Side-chain requirements for a minibinder against a DUF971 family protein

The binding site on this betaproteobacterial DUF971 family protein posed a problem of mixed chemistry. Leucine, isoleucine, proline and aromatic side chains offered nonpolar surface to cover, while arginines, carboxylates and strand backbone called for polar partners. An 80-residue helical minibinder had to accommodate both. All structures here were computed, and every effect on binding is a prediction drawn from them, with nothing measured.

Target sequence: MTPQQLDLHPAGLTLAWPDGTATLNAARLRAACRCADCRAASLRGQPLPIPDQLQLAHATPLGHYALQLHFSDGHERGIYPWSYLHELALPLLTANPVD

Starting binder sequence: SHHRYRIDEYLARAARELRRRHPVAAAVEERLMELLAANDRAGTRRFIDEALADPGLTPAQRREISDIADMFWWWHFEHQ

A model of the two together, with the target as the first chain:
């Protein structure tokens, strides 16, 4: 599900959907990366270390379908379909204000 | 300190830039999404293999297409 609003900041992403709003911090996003390098590291049983002060450097949309994230450690191959971002956000959603 | 966007404005700007700077990758993405929406597993695999086999691709274009294809294949067919 594509969000209604996106807030890009060095600490991560804040995304708003009809079912709630969540902040995905940079470390959580980096840990969720499924690029070829990250999948290969996982298969070797050697997940890549995540720096303590990792920041989101910038993001590049891929058409209408996904967001490519660039991290302060130079990792830039991560592609996140909007529905994957929503899945990652589900346990963190807080209700949107109503009135 | 923050860059706050309405998603429709953000995607519209990015789509114009992608089509201008990366026309081959944009065309591949569009066709890939049509095949995934049709849930055509065999057609999707065939399209990806043919797109990556194009000898006219630069190394950067091949990497770009491969990364996109791998992620959406995983998301659509392997991630449950």
């Amino acid at each position: 599900m594509t969000p209604q609003q996106l807030d890009l900041h060095p600490a991560g992403l804040t995304l708003a959907w009809p079912d709630g709003t969540a902040t995905l911090n940079a470390a959580r996003l980096r840990a969720a990366c499924r690029c070829a390098d990250c999948r290969a590291a996982s298969l070797r049983g050697q997940p890549l270390p995540i720096p303590d002060q990792l920041q989101l450097a910038h993001a590049t949309p891929l058409g209408h379908y996904a967001l490519q994230l660039h991290f302060s450690d130079g990792h830039e191959r991560g592609i996140y379909p909007w529905s994957y971002l929503h899945e990652l956000a589900l346990p963190l959603l807080t209700a949107n204000p109503v009135d | 300190s923050h860059h706050r966007y309405r998603i429709d404005e953000y995607l519209a700007r990015a789509a114009r830039e992608l089509r201008r700077r990366h026309p081959v990758a944009a065309a591949v993405e569009e066709r890939l999404m049509e095949l995934l929406a049709a849930n055509d597993r065999a057609g999707t695999r065939r399209f990806i293999d043919e797109a990556l086999a194009d000898p006219g691709l630069t190394p950067a274009q091949r990497r770009e297409i491969s990364d996109i294809a791998d992620m959406f294949w995983w998301w659509h067919f392997e991630h449950q």

Each mutant carried a single binder mutation and was compared with the running best, which was initially the starting design.

The first mutation was Arg63 to Tyr, in helix 4, where the binder's arginine lay against target Arg77 despite their like charges. The predicted effect on binding was negative. Tyrosine only grazed Arg77, and contacts shifted elsewhere, with binder Leu11 leaving target Trp82 and binder Met71 leaving target Pro81. In this setting, lost packing may have outweighed any relief of charge repulsion.

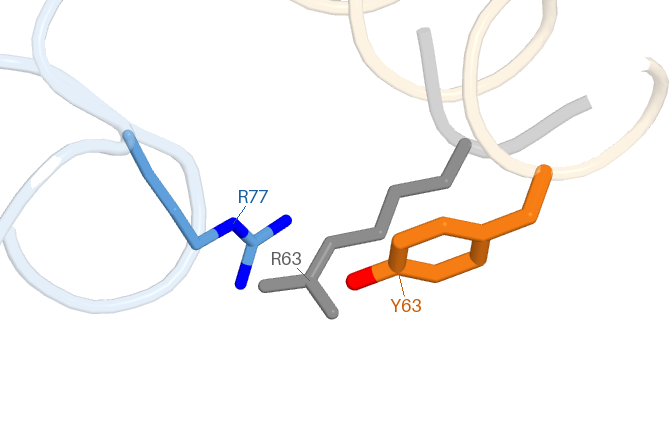
Binder Arg63 to Tyr beside target Arg77, with the old side chain in gray, the new one in orange and the target in blue. In every panel, a dashed line is a polar contact in that particular model; some don't hold up in repeat predictions, and the text doesn't count them.

Tyr5 to Val altered the binder's N-terminal loop, where tyrosine touched target Leu8 and shared a backbone hydrogen bond with target Leu6. Predicted affinity rose sharply, and this mutant became the running best. Valine made no consistent target contact in this model, but binder Ala15 reached target His64 and binder Trp75 formed a hydrogen bond with target Ser83, while some N-terminal contacts disappeared. Removing the ring may have let the binder settle differently, although the local contacts did not explain the gain.

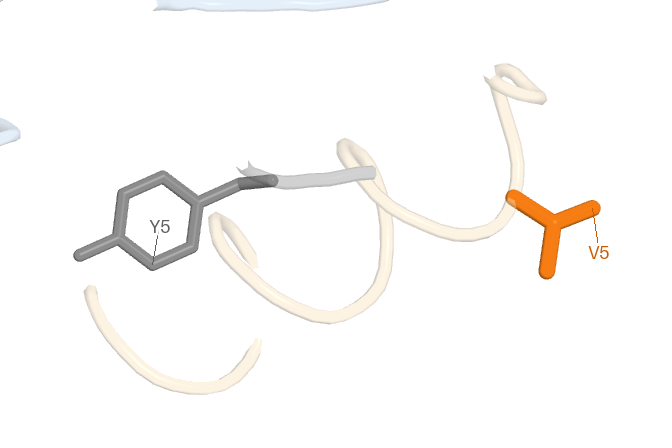
Binder Tyr5 to Val, with the old binder overlaid on the new pose and no target residue near enough to be drawn.

In helix 2, Met33 to Phe replaced a flexible side chain resting against target Tyr65. The mutation was predicted to weaken binding greatly. Phenylalanine still met Tyr65, but binder Ala15 and Leu18 lost their contacts with the target segment from Leu62 to His64. The rigid ring possibly displaced that part of helix 1.

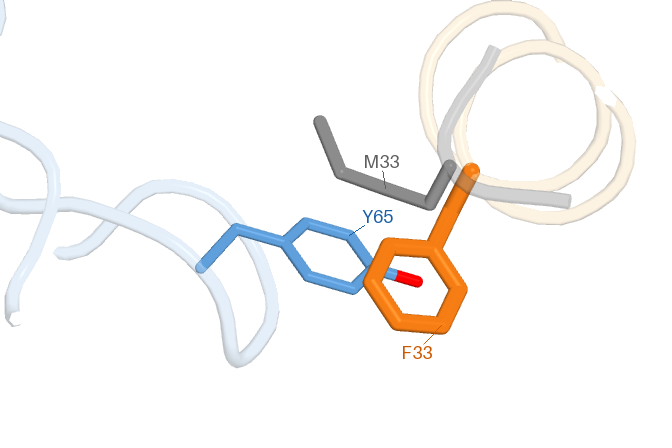
Binder Met33 to Phe, shown with target Tyr65.

Leu11 to Ala shortened a helix 1 side chain that lay against target His64 and Trp82. The result was a predicted loss of affinity. Alanine retained His64 but no longer reached Trp82, suggesting that a methyl group was too small to cover this aromatic patch.

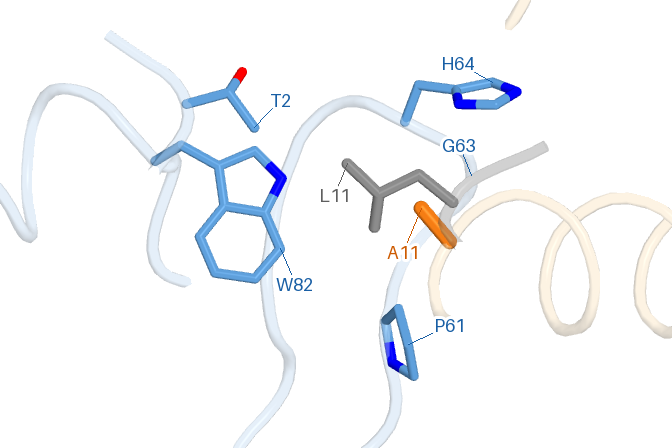
Binder Leu11 to Ala, with target residues including His64 and Trp82.

Ile68 to Lys placed a charge in helix 4, where isoleucine had made a nonpolar contact with target Leu62. Predicted affinity fell steeply. Lysine also touched Leu62, but binder Ala15 and Leu18 came away from the target. A likely cost was the partial burial of an ammonium group against a surface that could not replace its water.

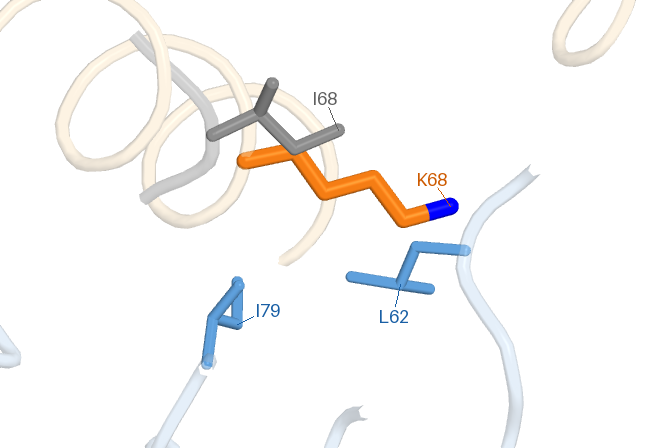
Binder Ile68 to Lys near target Leu62 and Ile79.

Ala14 to Leu enlarged a helix 1 residue seated against target Pro61. This was predicted to diminish binding substantially. Leucine kept the proline contact, while target Gly63 lost its contact with binder Ala15 and gained a backbone hydrogen bond to binder Glu29. The helix probably passed too close to the target here to take a larger side chain comfortably.

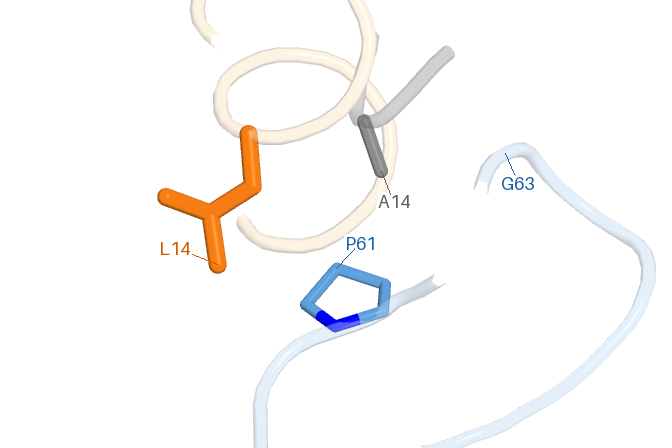
Binder Ala14 to Leu opposite target Pro61 and Gly63.

Phe72 to Ile removed a helix 4 ring that spanned target Tyr65 and Pro81. A large predicted loss followed. Isoleucine touched only Tyr65, and nearby binder Ile68 lost target Leu62. Aromatic faces pair well with proline rings, and the shorter, branched side chain apparently could not supply that interaction.

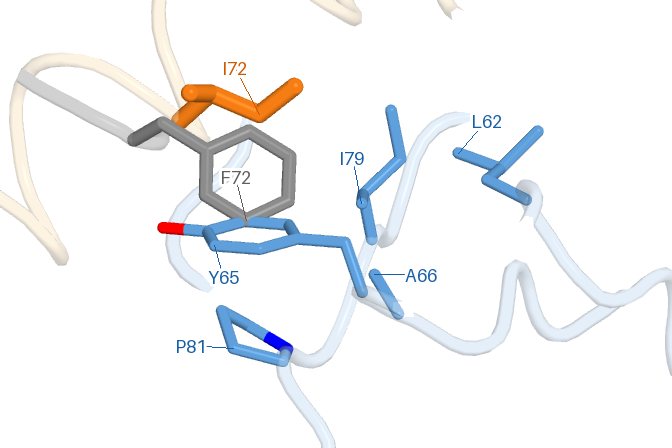
Binder Phe72 to Ile, with target residues including Tyr65 and Pro81.

Glu29 to Asp kept the charge but removed a methylene from a helix 2 residue touching target Leu62 and Tyr65. The mutant was predicted to bind more weakly. Aspartate lost Leu62 and scarcely reached Tyr65, which suggested that the length of glutamate mattered for packing.

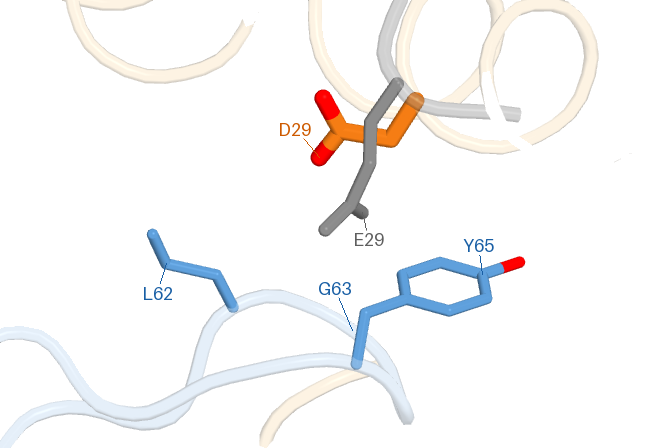
Binder Glu29 to Asp beside target Leu62, Gly63 and Tyr65.

Met71 to Leu changed a helix 4 residue nestled among target Arg34, Ile79, Pro81 and Tyr84. The predicted effect was strongly negative. Leucine retained all but Tyr84, and binder Trp75 lost both its hydrogen bond to target Ser83 and its contact with target Glu87. Although both side chains are nonpolar, the longer, unbranched methionine seemed to fit this surface better.

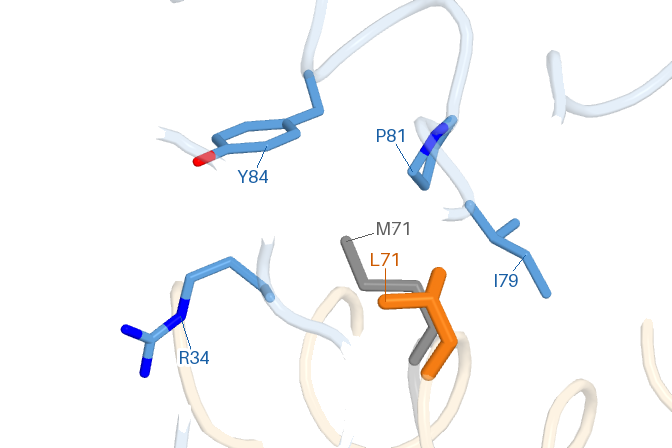
Binder Met71 to Leu among target Arg34, Ile79, Pro81 and Tyr84.

Leu11 to Val put a beta-branched residue at the helix 1 position facing target His64 and Trp82. Predicted affinity was essentially unchanged, and the running best kept leucine. Valine maintained both contacts, including the one with Trp82 that alanine had lost, which plausibly explained why it was tolerated.

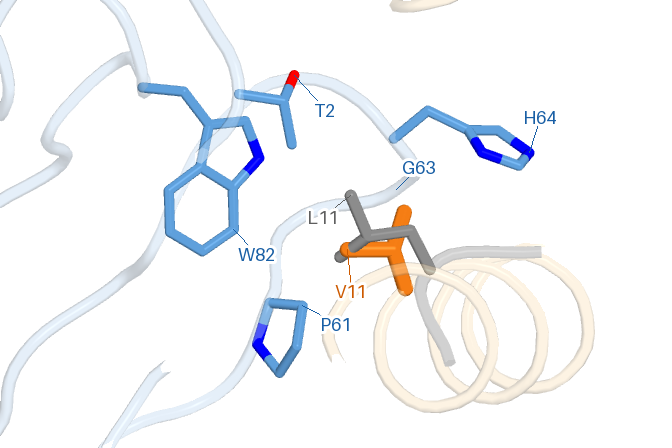
Binder Leu11 to Val, with target residues including His64 and Trp82.

Asp67 to Trp replaced the helix 4 carboxylate that formed a salt bridge with target Arg77. It was predicted to weaken binding severely. Tryptophan lay across target Gln68, Arg77 and Ile79 and formed a hydrogen bond with the Arg77 backbone, while binder Ala15 and Leu18 lost contacts. The broader local packing apparently did not compensate for the missing charge pair and the disturbance of helix 1.

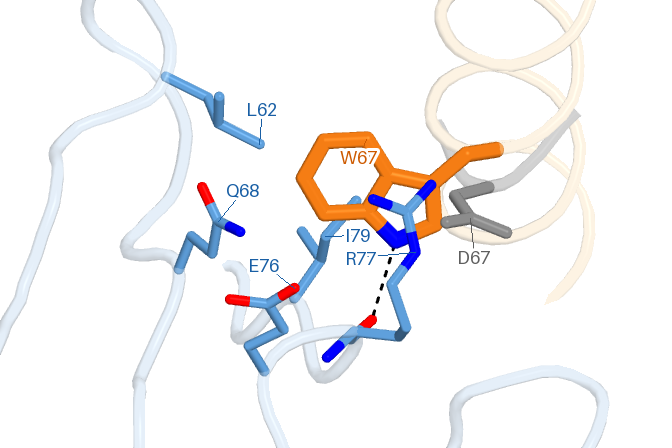
Binder Asp67 to Trp, with target residues including Gln68, Arg77 and Ile79.

Asp67 to Ile exchanged the same partner of target Arg77 for an aliphatic residue. Predicted affinity dropped far below that of the running best. Isoleucine made only glancing contact with target Arg77 and Ile79. With nonpolar residues of very different size faring poorly, loss of the salt bridge was the simplest shared explanation.

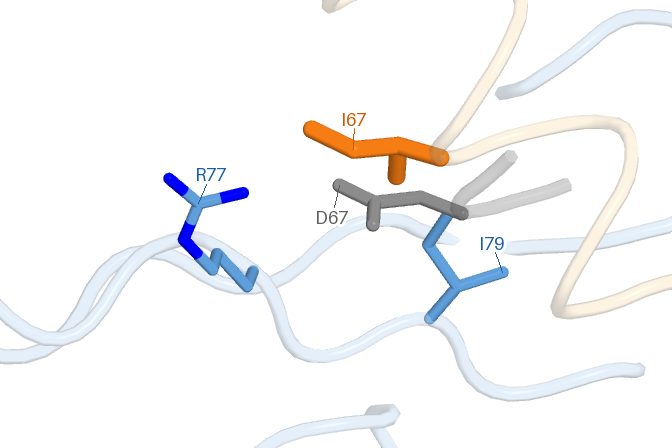
Binder Asp67 to Ile beside target Arg77 and Ile79.

Leu11 to Tyr introduced an aromatic ring where leucine contacted target His64 and Trp82. The mutation was predicted to diminish binding. Tyrosine held only His64, and binder Ala15 and Leu18 lost their target contacts. Across alanine, valine and tyrosine, the outcome tracked retention of Trp82, suggesting a preference for a medium-sized aliphatic side chain.

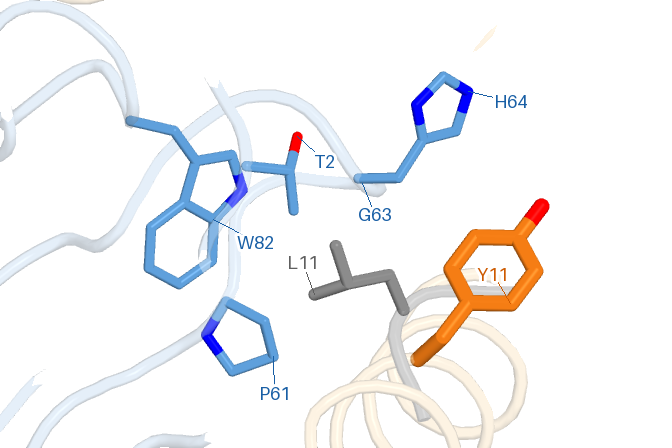
Binder Leu11 to Tyr, with target residues including His64 and Trp82.

Phe72 to Met substituted a flexible chain for the ring lying on target Tyr65 and Pro81. The predicted loss was large. Like isoleucine, methionine kept Tyr65 and gave up Pro81, and neighboring binder Met71 traded target Arg34 for Tyr65. Hydrophobicity alone therefore seemed insufficient without the breadth of the phenyl ring.

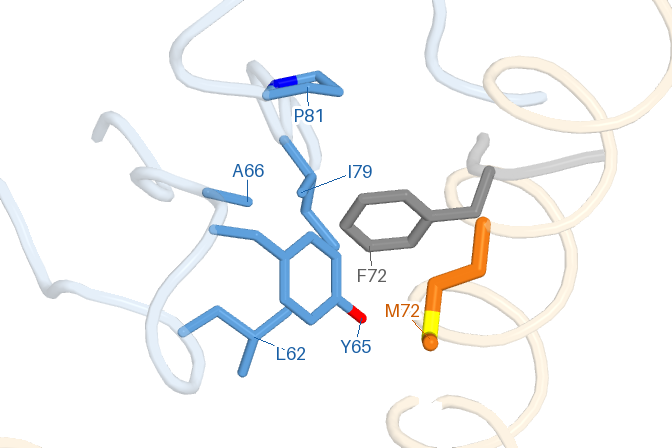
Binder Phe72 to Met, with target residues including Tyr65 and Pro81.

Glu64 to Phe changed a helix 4 residue that had no persistent contact with the target. This was predicted to strengthen binding, and the mutation joined Val5 in the running best. Phenylalanine settled against target Leu62, which binder Ile68 no longer touched, and binder Glu30 gained packing and a hydrogen bond with target Tyr65. A nonpolar ring probably suited the leucine surface better than a carboxylate did.

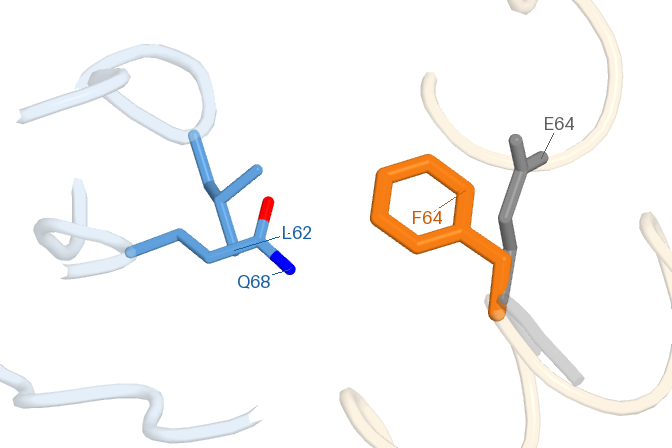
Binder Glu64 to Phe near target Leu62 and Gln68.

Arg63 to Tyr was then made with Phe64 alongside, the binder's arginine still lying against target Arg77. This time the predicted effect was neutral, and arginine was retained. Tyrosine both rested against Arg77 and formed a hydrogen bond with it, leaving other contacts unchanged. That closer fit may explain why the earlier penalty was absent, and it suggested that the effect of this mutation depended on the rest of the binder.

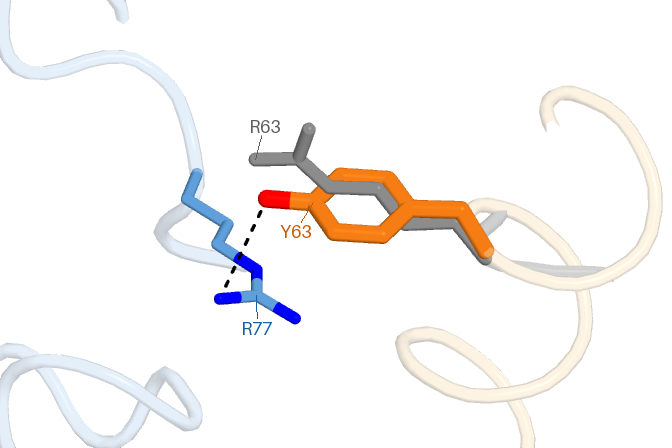
Binder Arg63 to Tyr, shown with target Arg77.

Met33 to Arg brought a positive charge to the helix 2 position contacting target Tyr65. Predicted affinity fell markedly. Arginine remained against Tyr65, but binder Glu30 lost its interactions with that ring, and binder Trp75 lost its hydrogen bond to target Ser83. As with phenylalanine, the replacement seemed to preserve the local contact at the expense of the surrounding fit.

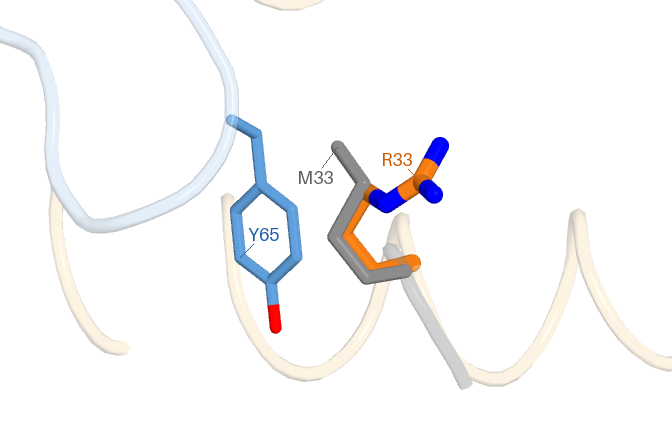
Binder Met33 to Arg beside target Tyr65.

Phe64 to Trp enlarged the helix 4 ring that covered target Leu62. The outcome was a predicted loss. Tryptophan kept that contact and binder Ile68 gained target Leu62 and Ile79, but binder Tyr10 and Leu18 parted from target Leu67 and Leu62, respectively. The indole may have crowded an area shared with helix 1.

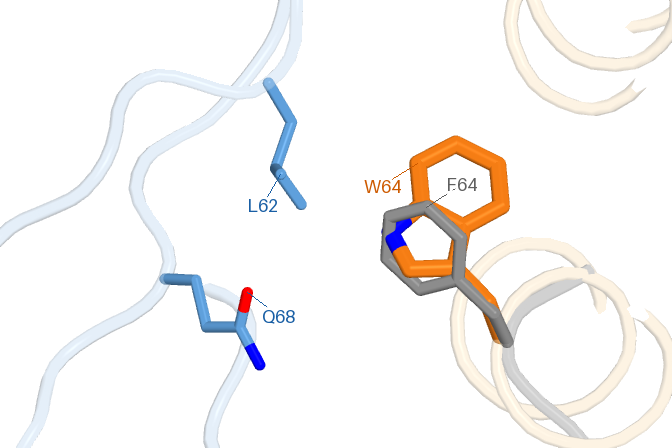
Binder Phe64 to Trp near target Leu62 and Gln68.

Ala14 to Gly removed a helix 1 methyl group that now touched target Pro61 and Gly63. The mutation was predicted to boost binding and was carried into the running best. Glycine itself only brushed those residues, but binder Tyr10 gained a hydrogen bond to the backbone of target Ala59, and binder Ala15 and Ile68 reached target Gly63 and Ile79, respectively. Together with the leucine result, this suggested that less bulk let the helix seat better, enough to offset glycine's usual cost to helix stability.

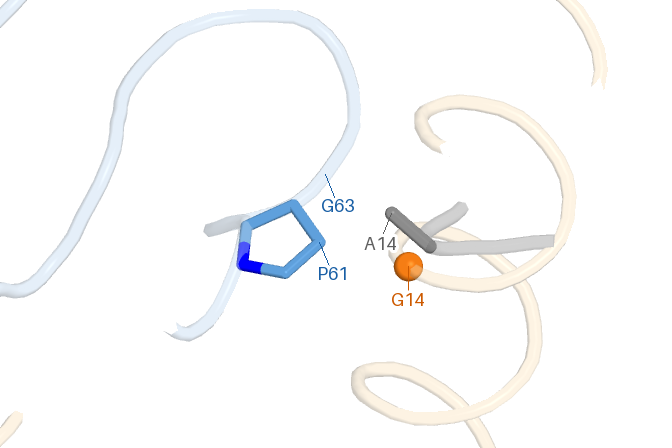
Binder Ala14 to Gly opposite target Pro61 and Gly63.

The best design overall combined Tyr5 to Val, Glu64 to Phe and Ala14 to Gly. It was predicted to bind far more strongly than the starting design, and its interface was modeled with confidence.

Final binder sequence: SHHRVRIDEYLARGARELRRRHPVAAAVEERLMELLAANDRAGTRRFIDEALADPGLTPAQRRFISDIADMFWWWHFEHQ

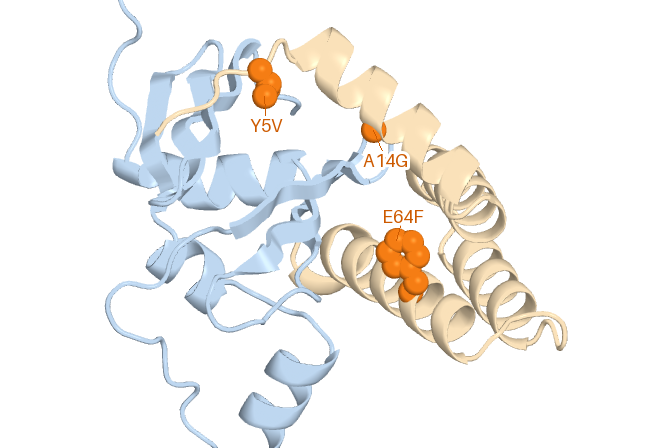
The whole final complex, with the target in pale blue, the binder in pale orange and the side chains that differ from the start as orange spheres.

Taken together, the predictions favored a binder whose helix 4 matched the nonpolar surface in shape as well as chemistry. This meant a flexible Met71 reaching target Ile79, Pro81 and Tyr84, an aromatic Phe72 bridging target Tyr65 and Pro81, an uncharged Ile68, and Phe64 over target Leu62. Beside these, they favored a carboxylate at binder position 67 to pair with target Arg77. The final model also held a salt bridge from binder Asp70 to target Arg39 and placed binder Trp74 and Trp75 against target Tyr84, although those positions were not varied.

Elsewhere on the binder, the predictions favored leucine or valine at position 11 for target His64 and Trp82, minimal bulk at position 14 opposite target Pro61, and Glu29 and Met33 against target Tyr65. Valine was preferred to tyrosine at binder position 5, which paired with the backbone of target Leu6 in the final model. The changes they disfavored were losing the salt bridge at position 67, placing a positive charge at 33 or 68, shortening the reach of 29 or 71, removing the ring at 72, using alanine at 11, and adding bulk at 11, 14 or 33 or beyond phenylalanine at 64.